# Designing a minibinder against the helical surface of CsoR

The site on CsoR, a bacterial copper-sensing transcriptional repressor, poses a problem of mixed chemistry: its helices display nonpolar side chains among charged and polar ones. Covering hydrocarbon is generally favorable, but stripping water from a charge is costly unless a partner replaces it. A binder has to manage both on one surface.

Target sequence: MEQLREVKTLKNHLHYLKGQVEGVEKMIDRDEDSNDIYIQFKAIEGTLHKTIYVLLEDILRKELAQKIVKVVNACPGNCEDAEKIEFVKKEFPKMQIKKVASIISEMDTIEEKLKKLNKGK

Starting binder, three helices and 73 residues: NLVEKIDKAIKRLRRLFEEAKKERDEYPEEVQEIAEALFSLAFDLWILAEQEGNEELAERAEKLTNEIWEFMQ

Computed backbone of the complex, before any changes:
């Protein structure tokens, strides 16, 4: 079932987050430096943010698919939602490509920083 | 295609991570910042691979994410 696959994906990310939280708990038990602990909390915050966005994207995708089916089935032709449906069909596939392009751009920036470090030798 | 782009991105991120590790002794603070950025990108690739339903890509991105996380510790 589609619901089971998406639940599995979310649970995998939550399992990773749980491991991060347990790691911080161990750092506290070992009385590790407060700055290092703070940095780990910032990483946890980032991971949680991304996990929430995965859930939101999945919810939006399901609701949009349901609305498209309802409008197509209920629309006898010239209905006001037809333009919205066509816009979503065109833009939905582009959203994932756009995210990859952003990742590539950030990798270009990181690569430039690394080259500067290497040249400083 | 998207799967191919994700595959190439994971491989490139791996190479950048290996290069960053070489600079740690001399530039520890700069490398830590770079590792944090690489971690965030690896996690993004993991999400994208899972959304594509590609288990092989997802496992590679997950492994890379874990390795960067351990390096940051």
């Amino acid at each position: 079932m589609e619901q089971l696959r998406e639940v599995k994906t979310l649970k995998n990310h939550l399992h990773y987050l749980k491991g991060q939280v347990e790691g911080v708990e161990k750092m506290i038990d070992r009385d590790e430096d407060s700055n290092d602990i703070y940095i780990q909390f910032k990483a946890i915050e980032g991971t949680l943010h991304k996990t929430i966005y995965v859930l939101l994207e999945d919810i939006l995708r399901k609701e949009l698919a349901q609305k498209i089916v309802k409008v197509v089935n209920a629309c006898p032709g010239n209905c006001e939602d037809a333009e919205k449906i066509e816009f979503v069909k065109k833009e939905f596939p582009k959203m994932q490509i756009k995210k990859v392009a952003s990742i590539i751009s950030e990798m270009d920036t990181i690569e430039e920083k690394l080259k500067k470090l290497n040249k400083g030798k | 295609n998207l799967v191919e782009k994700i595959d190439k991105a994971i491989k490139r991120l791996r190479r950048l991570f290996e290069e960053a590790k070489k600079e740690r002794d001399e530039y520890p603070e700069e490398v830590q910042e770079i590792a944090e950025a690489l971690f965030s990108l690896a996690f993004d690739l993991w999400i994208l691979a899972e959304q594509e339903g590609n288990e092989e890509l997802a496992e590679r991105a997950e492994k890379l994410t874990n390795e960067i996380w351990e390096f940051m510790q």

Every structure and outcome here is a computer prediction rather than a measurement. Each trial makes one mutation in the running best and is compared with it.

## 1. L45M

Binder L45, in helix 2, rests against target I103. With methionine there, the design scores below the running best. The model cannot place this variant reliably, so any preference for leucine's branched shape is only an inference.

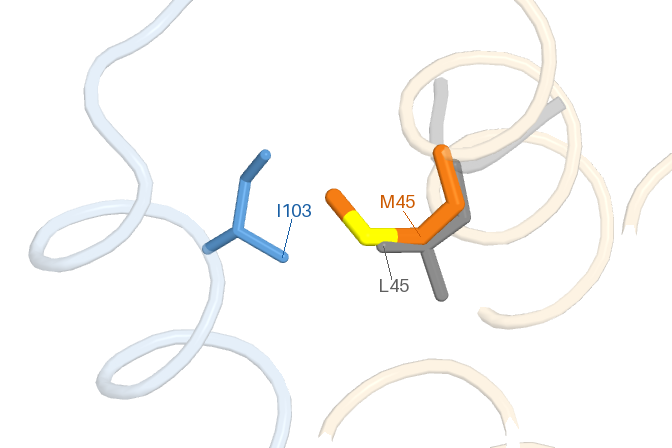
L45M beside target I103, with the old side chain in gray, the new one in orange and the target's residues in blue. The close-ups each come from a single predicted structure, whose polar contacts are dashed; the text counts only contacts that most of the models share.

## 2. L48E

Glutamate replaces binder L48, a helix 2 residue lying against target K99. Computed binding goes down. An acid might have paired with the lysine, but no dependable pose emerges; perhaps the leucine is needed to cover the lysine's hydrocarbon stem.

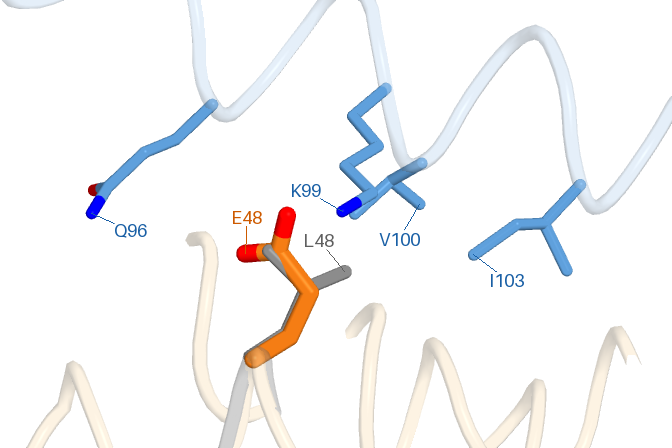
L48E laid onto the earlier design's pose, with target Q96, K99, V100 and I103.

## 3. I6E

Binder I6, in helix 1, only grazes target V100 and now becomes glutamate. The mutation is predicted to be harmful. E6 meets V100 more fully, but the binder shifts: its F39 leaves target Y16 for A65 and Q66, and its S40 loses a hydrogen bond to target K50. A charge in nonpolar surroundings may unsettle the whole arrangement.

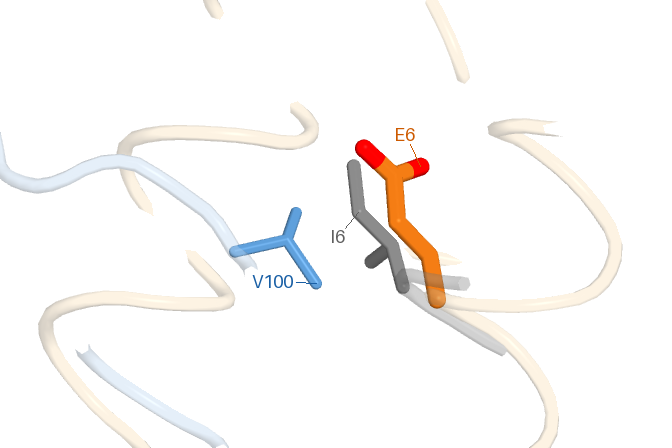
I6E near target V100, with the old binder laid onto the new pose.

## 4. E50N

In helix 2, binder E50 touches target T9. Changed to asparagine, it comes out behind in the prediction. N50 has no consistent partner, and binder L48 and W69 lose touch with target K99 and A43, respectively. The shorter side chain probably lacks the reach.

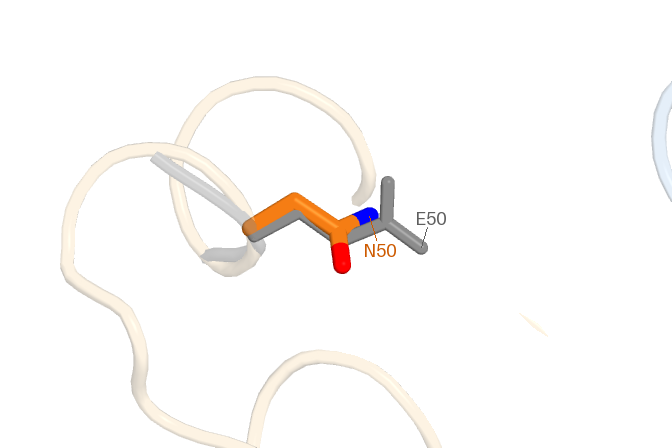
E50N, with the old binder laid onto the new pose and no target residue near enough to draw.

## 5. F43E

Binder F43, in helix 2, sets its ring among target H13, Y16, T47 and K50. When glutamate takes its place, the modelled interface improves, and this becomes the running best. E43 gives up H13 and Y16 but forms a hydrogen bond with T47 and a salt bridge with K50. These polar partners, which phenylalanine could not engage in this way, plausibly repay the cost of bringing a charge into the interface.

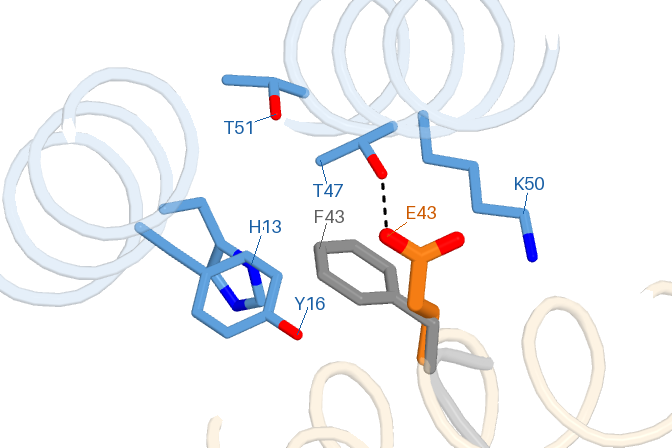
F43E among target H13, Y16, T47, K50 and T51.

## 6. L41E

Nearby in helix 2, binder L41 contacts target I103 and E106. The glutamate variant scores below the running best. E41 keeps both neighbors, bringing its negative charge close to that of E106. Repulsion is the likely cause, despite a new salt bridge from binder D44 to target K99.

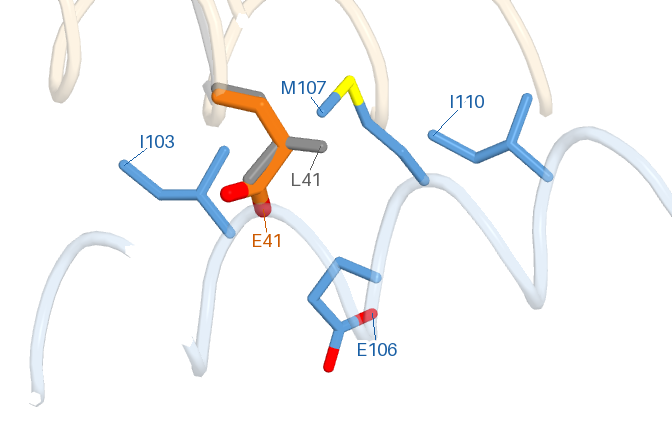
L41E with target I103, E106, M107 and I110.

## 7. E26Y

Binder E26, at the end of helix 1, leans on target K121. Tyrosine here is predicted to be harmless, but brings no clear gain and is not kept. Y26 touches the same lysine, suggesting that this contact does not depend on charge.

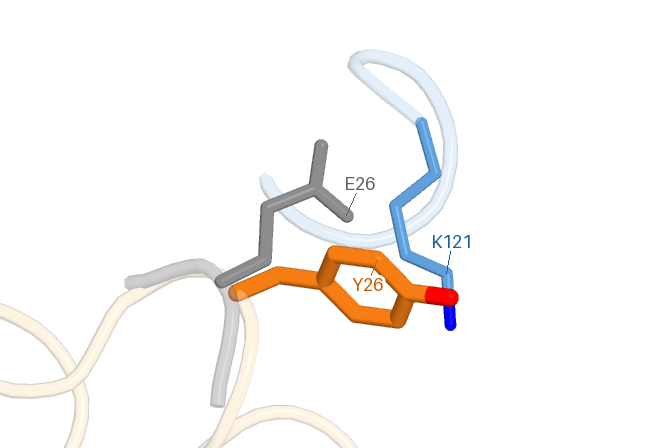
E26Y beside target K121.

## 8. A20L

Leucine enlarges binder A20, which faces target L114 from helix 1. Computed binding stays about level, and the running best stands. L20 still meets L114, while binder I34 picks up target K113. Alanine seems to provide enough cover already.

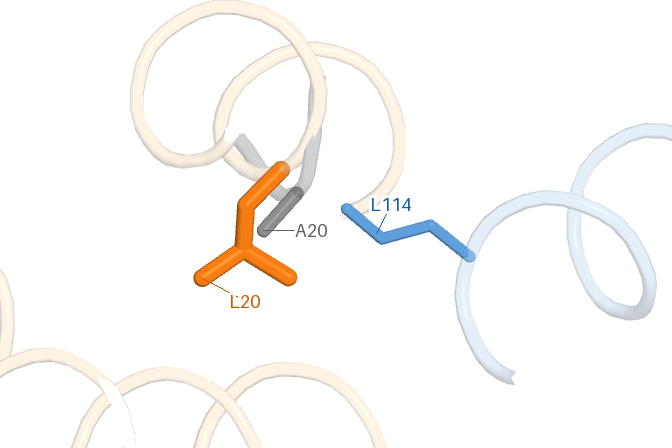
A20L beside target L114.

## 9. Q51Y

Binder Q51, late in helix 2, hydrogen-bonds to target E57 and Q96. On mutation to tyrosine, the modelled interface deteriorates. The ring reaches target F92, but those hydrogen bonds disappear, as do the contacts of binder L2 with target Q96 and binder L48 with target K99. Aromatic packing apparently does not make up for the losses.

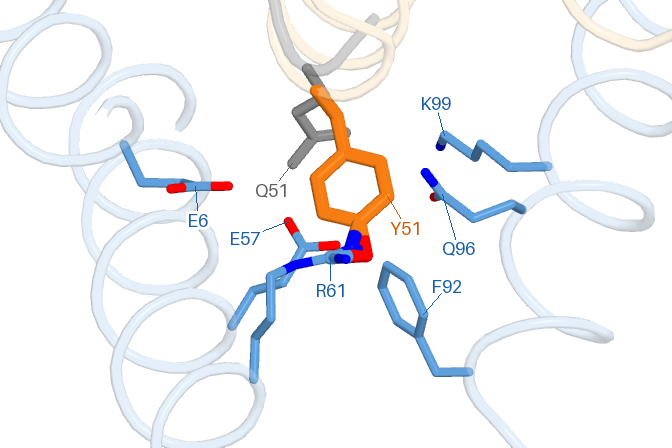
Q51Y with target residues including E57, F92, Q96 and K99.

## 10. V31W

Early in helix 2, binder V31 just brushes target L117. The tryptophan variant scores about even with the running best and is set aside. W31 finds no lasting contact. Elsewhere, binder E36 gains a salt bridge to target K42 while binder E43 loses its bridge to target K50, changes that may offset each other.

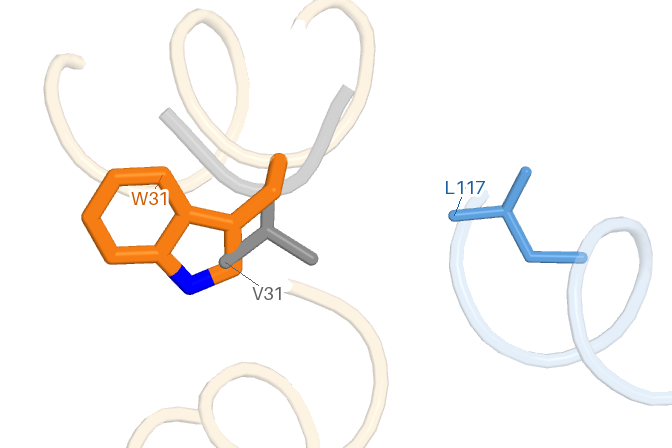
V31W near target L117.

## 11. L41W

Binder L41, against target I103 and E106, now becomes tryptophan. This design comes out behind in the prediction. W41 also reaches target M107 and I110 and hydrogen-bonds to E106, but binder L38 loses its hold on I110. The large ring may crowd its neighbors. Together with L41E, this suggests a position suited to an uncharged side chain of moderate size.

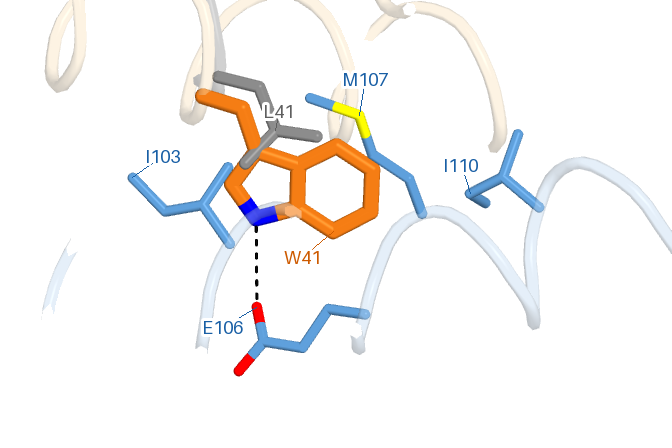
L41W with target I103, E106, M107 and I110.

## 12. Q73L

The binder's last residue, Q73, hydrogen-bonds to target Q40. With leucine instead, computed binding is essentially unchanged, so glutamine stays. L73 lies against target M27 and Q40, in what looks like an even trade of polar for nonpolar contact.

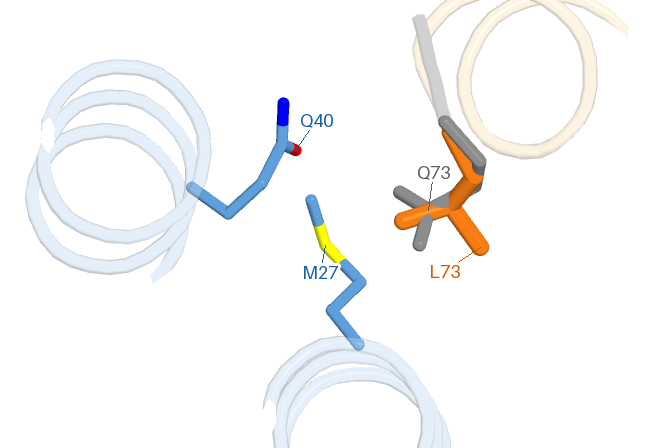
Q73L beside target M27 and Q40.

## 13. I6E

Glutamate again replaces binder I6, still at the fringe of target V100, this time in the design carrying E43. The variant scores far below the running best. E6 remains only marginally in touch with V100, which binder L2 now contacts, and this hardly explains so large a drop. Both I6E trials would fit a role for isoleucine in packing the binder's own helices, though that is not shown.

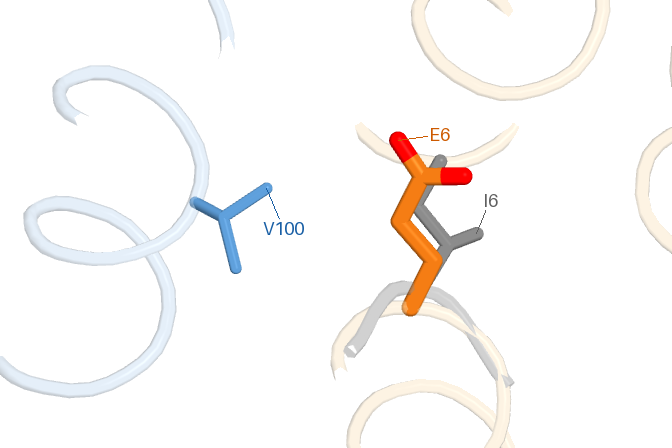
I6E near target V100.

## 14. Q51E

Binder Q51, the hydrogen-bond partner of target E57 and Q96, changes to the similarly shaped glutamate. The mutation is predicted to be harmful. E51 keeps the bond to Q96 but puts a like charge beside E57. Glutamine's amide can donate a hydrogen bond, whereas a carboxylate cannot. Since tyrosine also loses the bond to E57, that loss may contribute to both results.

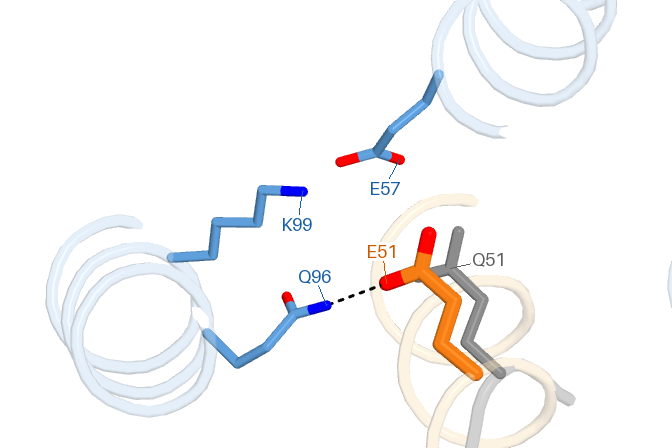
Q51E with target E57, Q96 and K99.

## 15. E36L

Binder E36, in helix 2, sits against target I39. The leucine variant comes out ahead in the prediction and becomes the running best. L36 settles against target K42 and A43, binder Q32 takes over I39, and binder I47 gains target K50. Leucine probably suits the alanine and the lysine's hydrocarbon stem. The gain comes even though binder E43 loses its salt bridge to K50 and binder Q73 its hydrogen bond to target Q40.

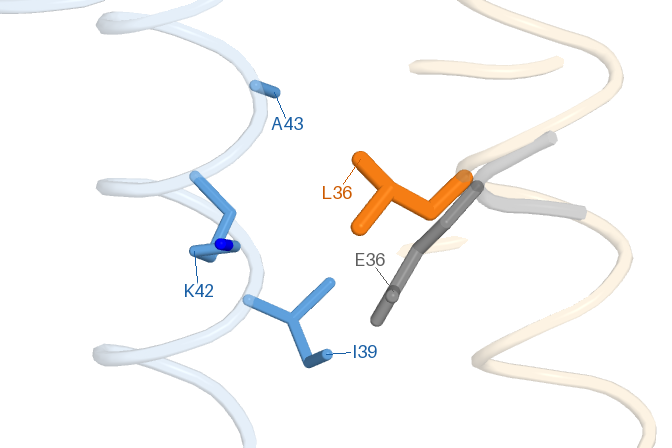
E36L with target I39, K42 and A43.

## 16. Y27N

From the loop after helix 1, binder Y27 touches target L117 and hydrogen-bonds to the backbone of target G120. Asparagine is predicted to be harmless here, though it is not adopted. N27 retains only the L117 contact, so the hydrogen bond appears dispensable.

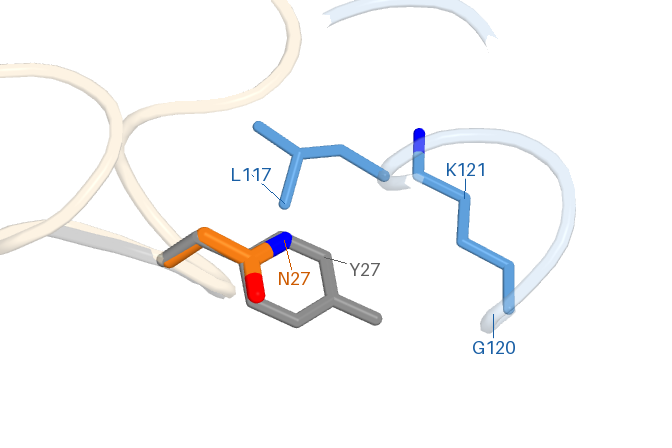
Y27N with target L117, G120 and K121.

## 17. A9N

Binder A9, in helix 1, makes glancing contact with target M107. When it becomes asparagine, computed binding goes down. N9 presses against target I104 and M107, probably taking a polar amide out of water without offering it a good hydrogen-bond partner.

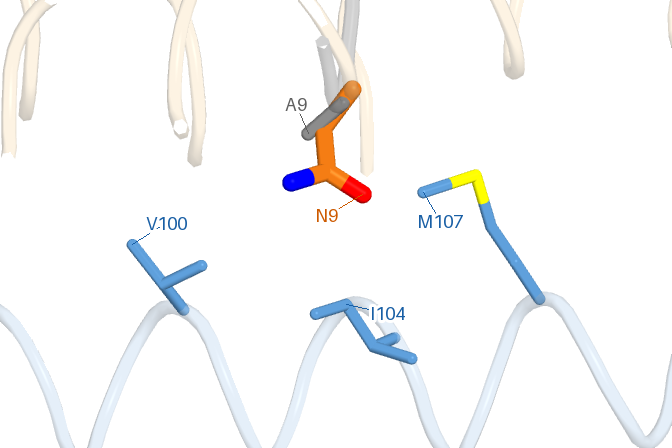
A9N with target V100, I104 and M107.

## The final design

The best design overall carries F43E and E36L. It scores far above the starting binder, and its interface is predicted with confidence.

Final sequence: NLVEKIDKAIKRLRRLFEEAKKERDEYPEEVQEIALALFSLAEDLWILAEQEGNEELAERAEKLTNEIWEFMQ

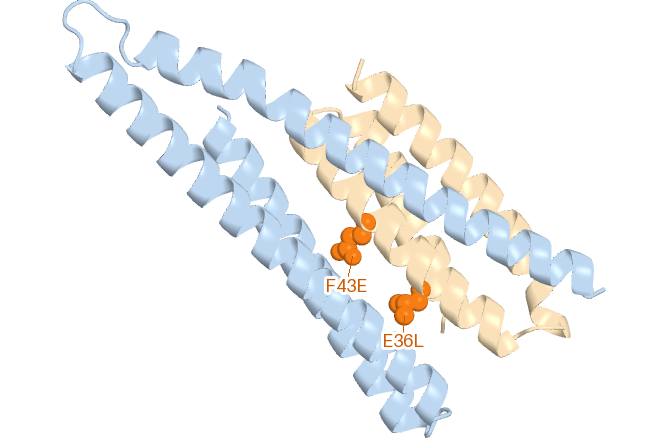
The final complex, with the target in pale blue, the binder in pale orange and the side chains changed by F43E and E36L as orange spheres.

## What this target wants from a binder

The predictions favor an interface built around binder helix 2, with medium-sized nonpolar side chains at 41, 45 and 48 facing the target stretch from K99 to M107. Leucine outperforms every replacement tried at those positions, and it is also preferred to glutamate at 36, beside target K42 and A43.

Polar side chains are favored where they have partners: glutamate at binder position 43, by target T47 and K50, and glutamine at 51, by target E57 and Q96. Binder positions 20, 26, 27, 31 and 73 each tolerate the one substitution tried.

On the binder, the predictions argue against glutamate at 6, 41, 48 or 51, a large aromatic ring at 41 or 51, methionine at 45, and asparagine in place of the small A9 or the longer E50. Throughout, they appear to reward a match of size and polarity more than added contact alone.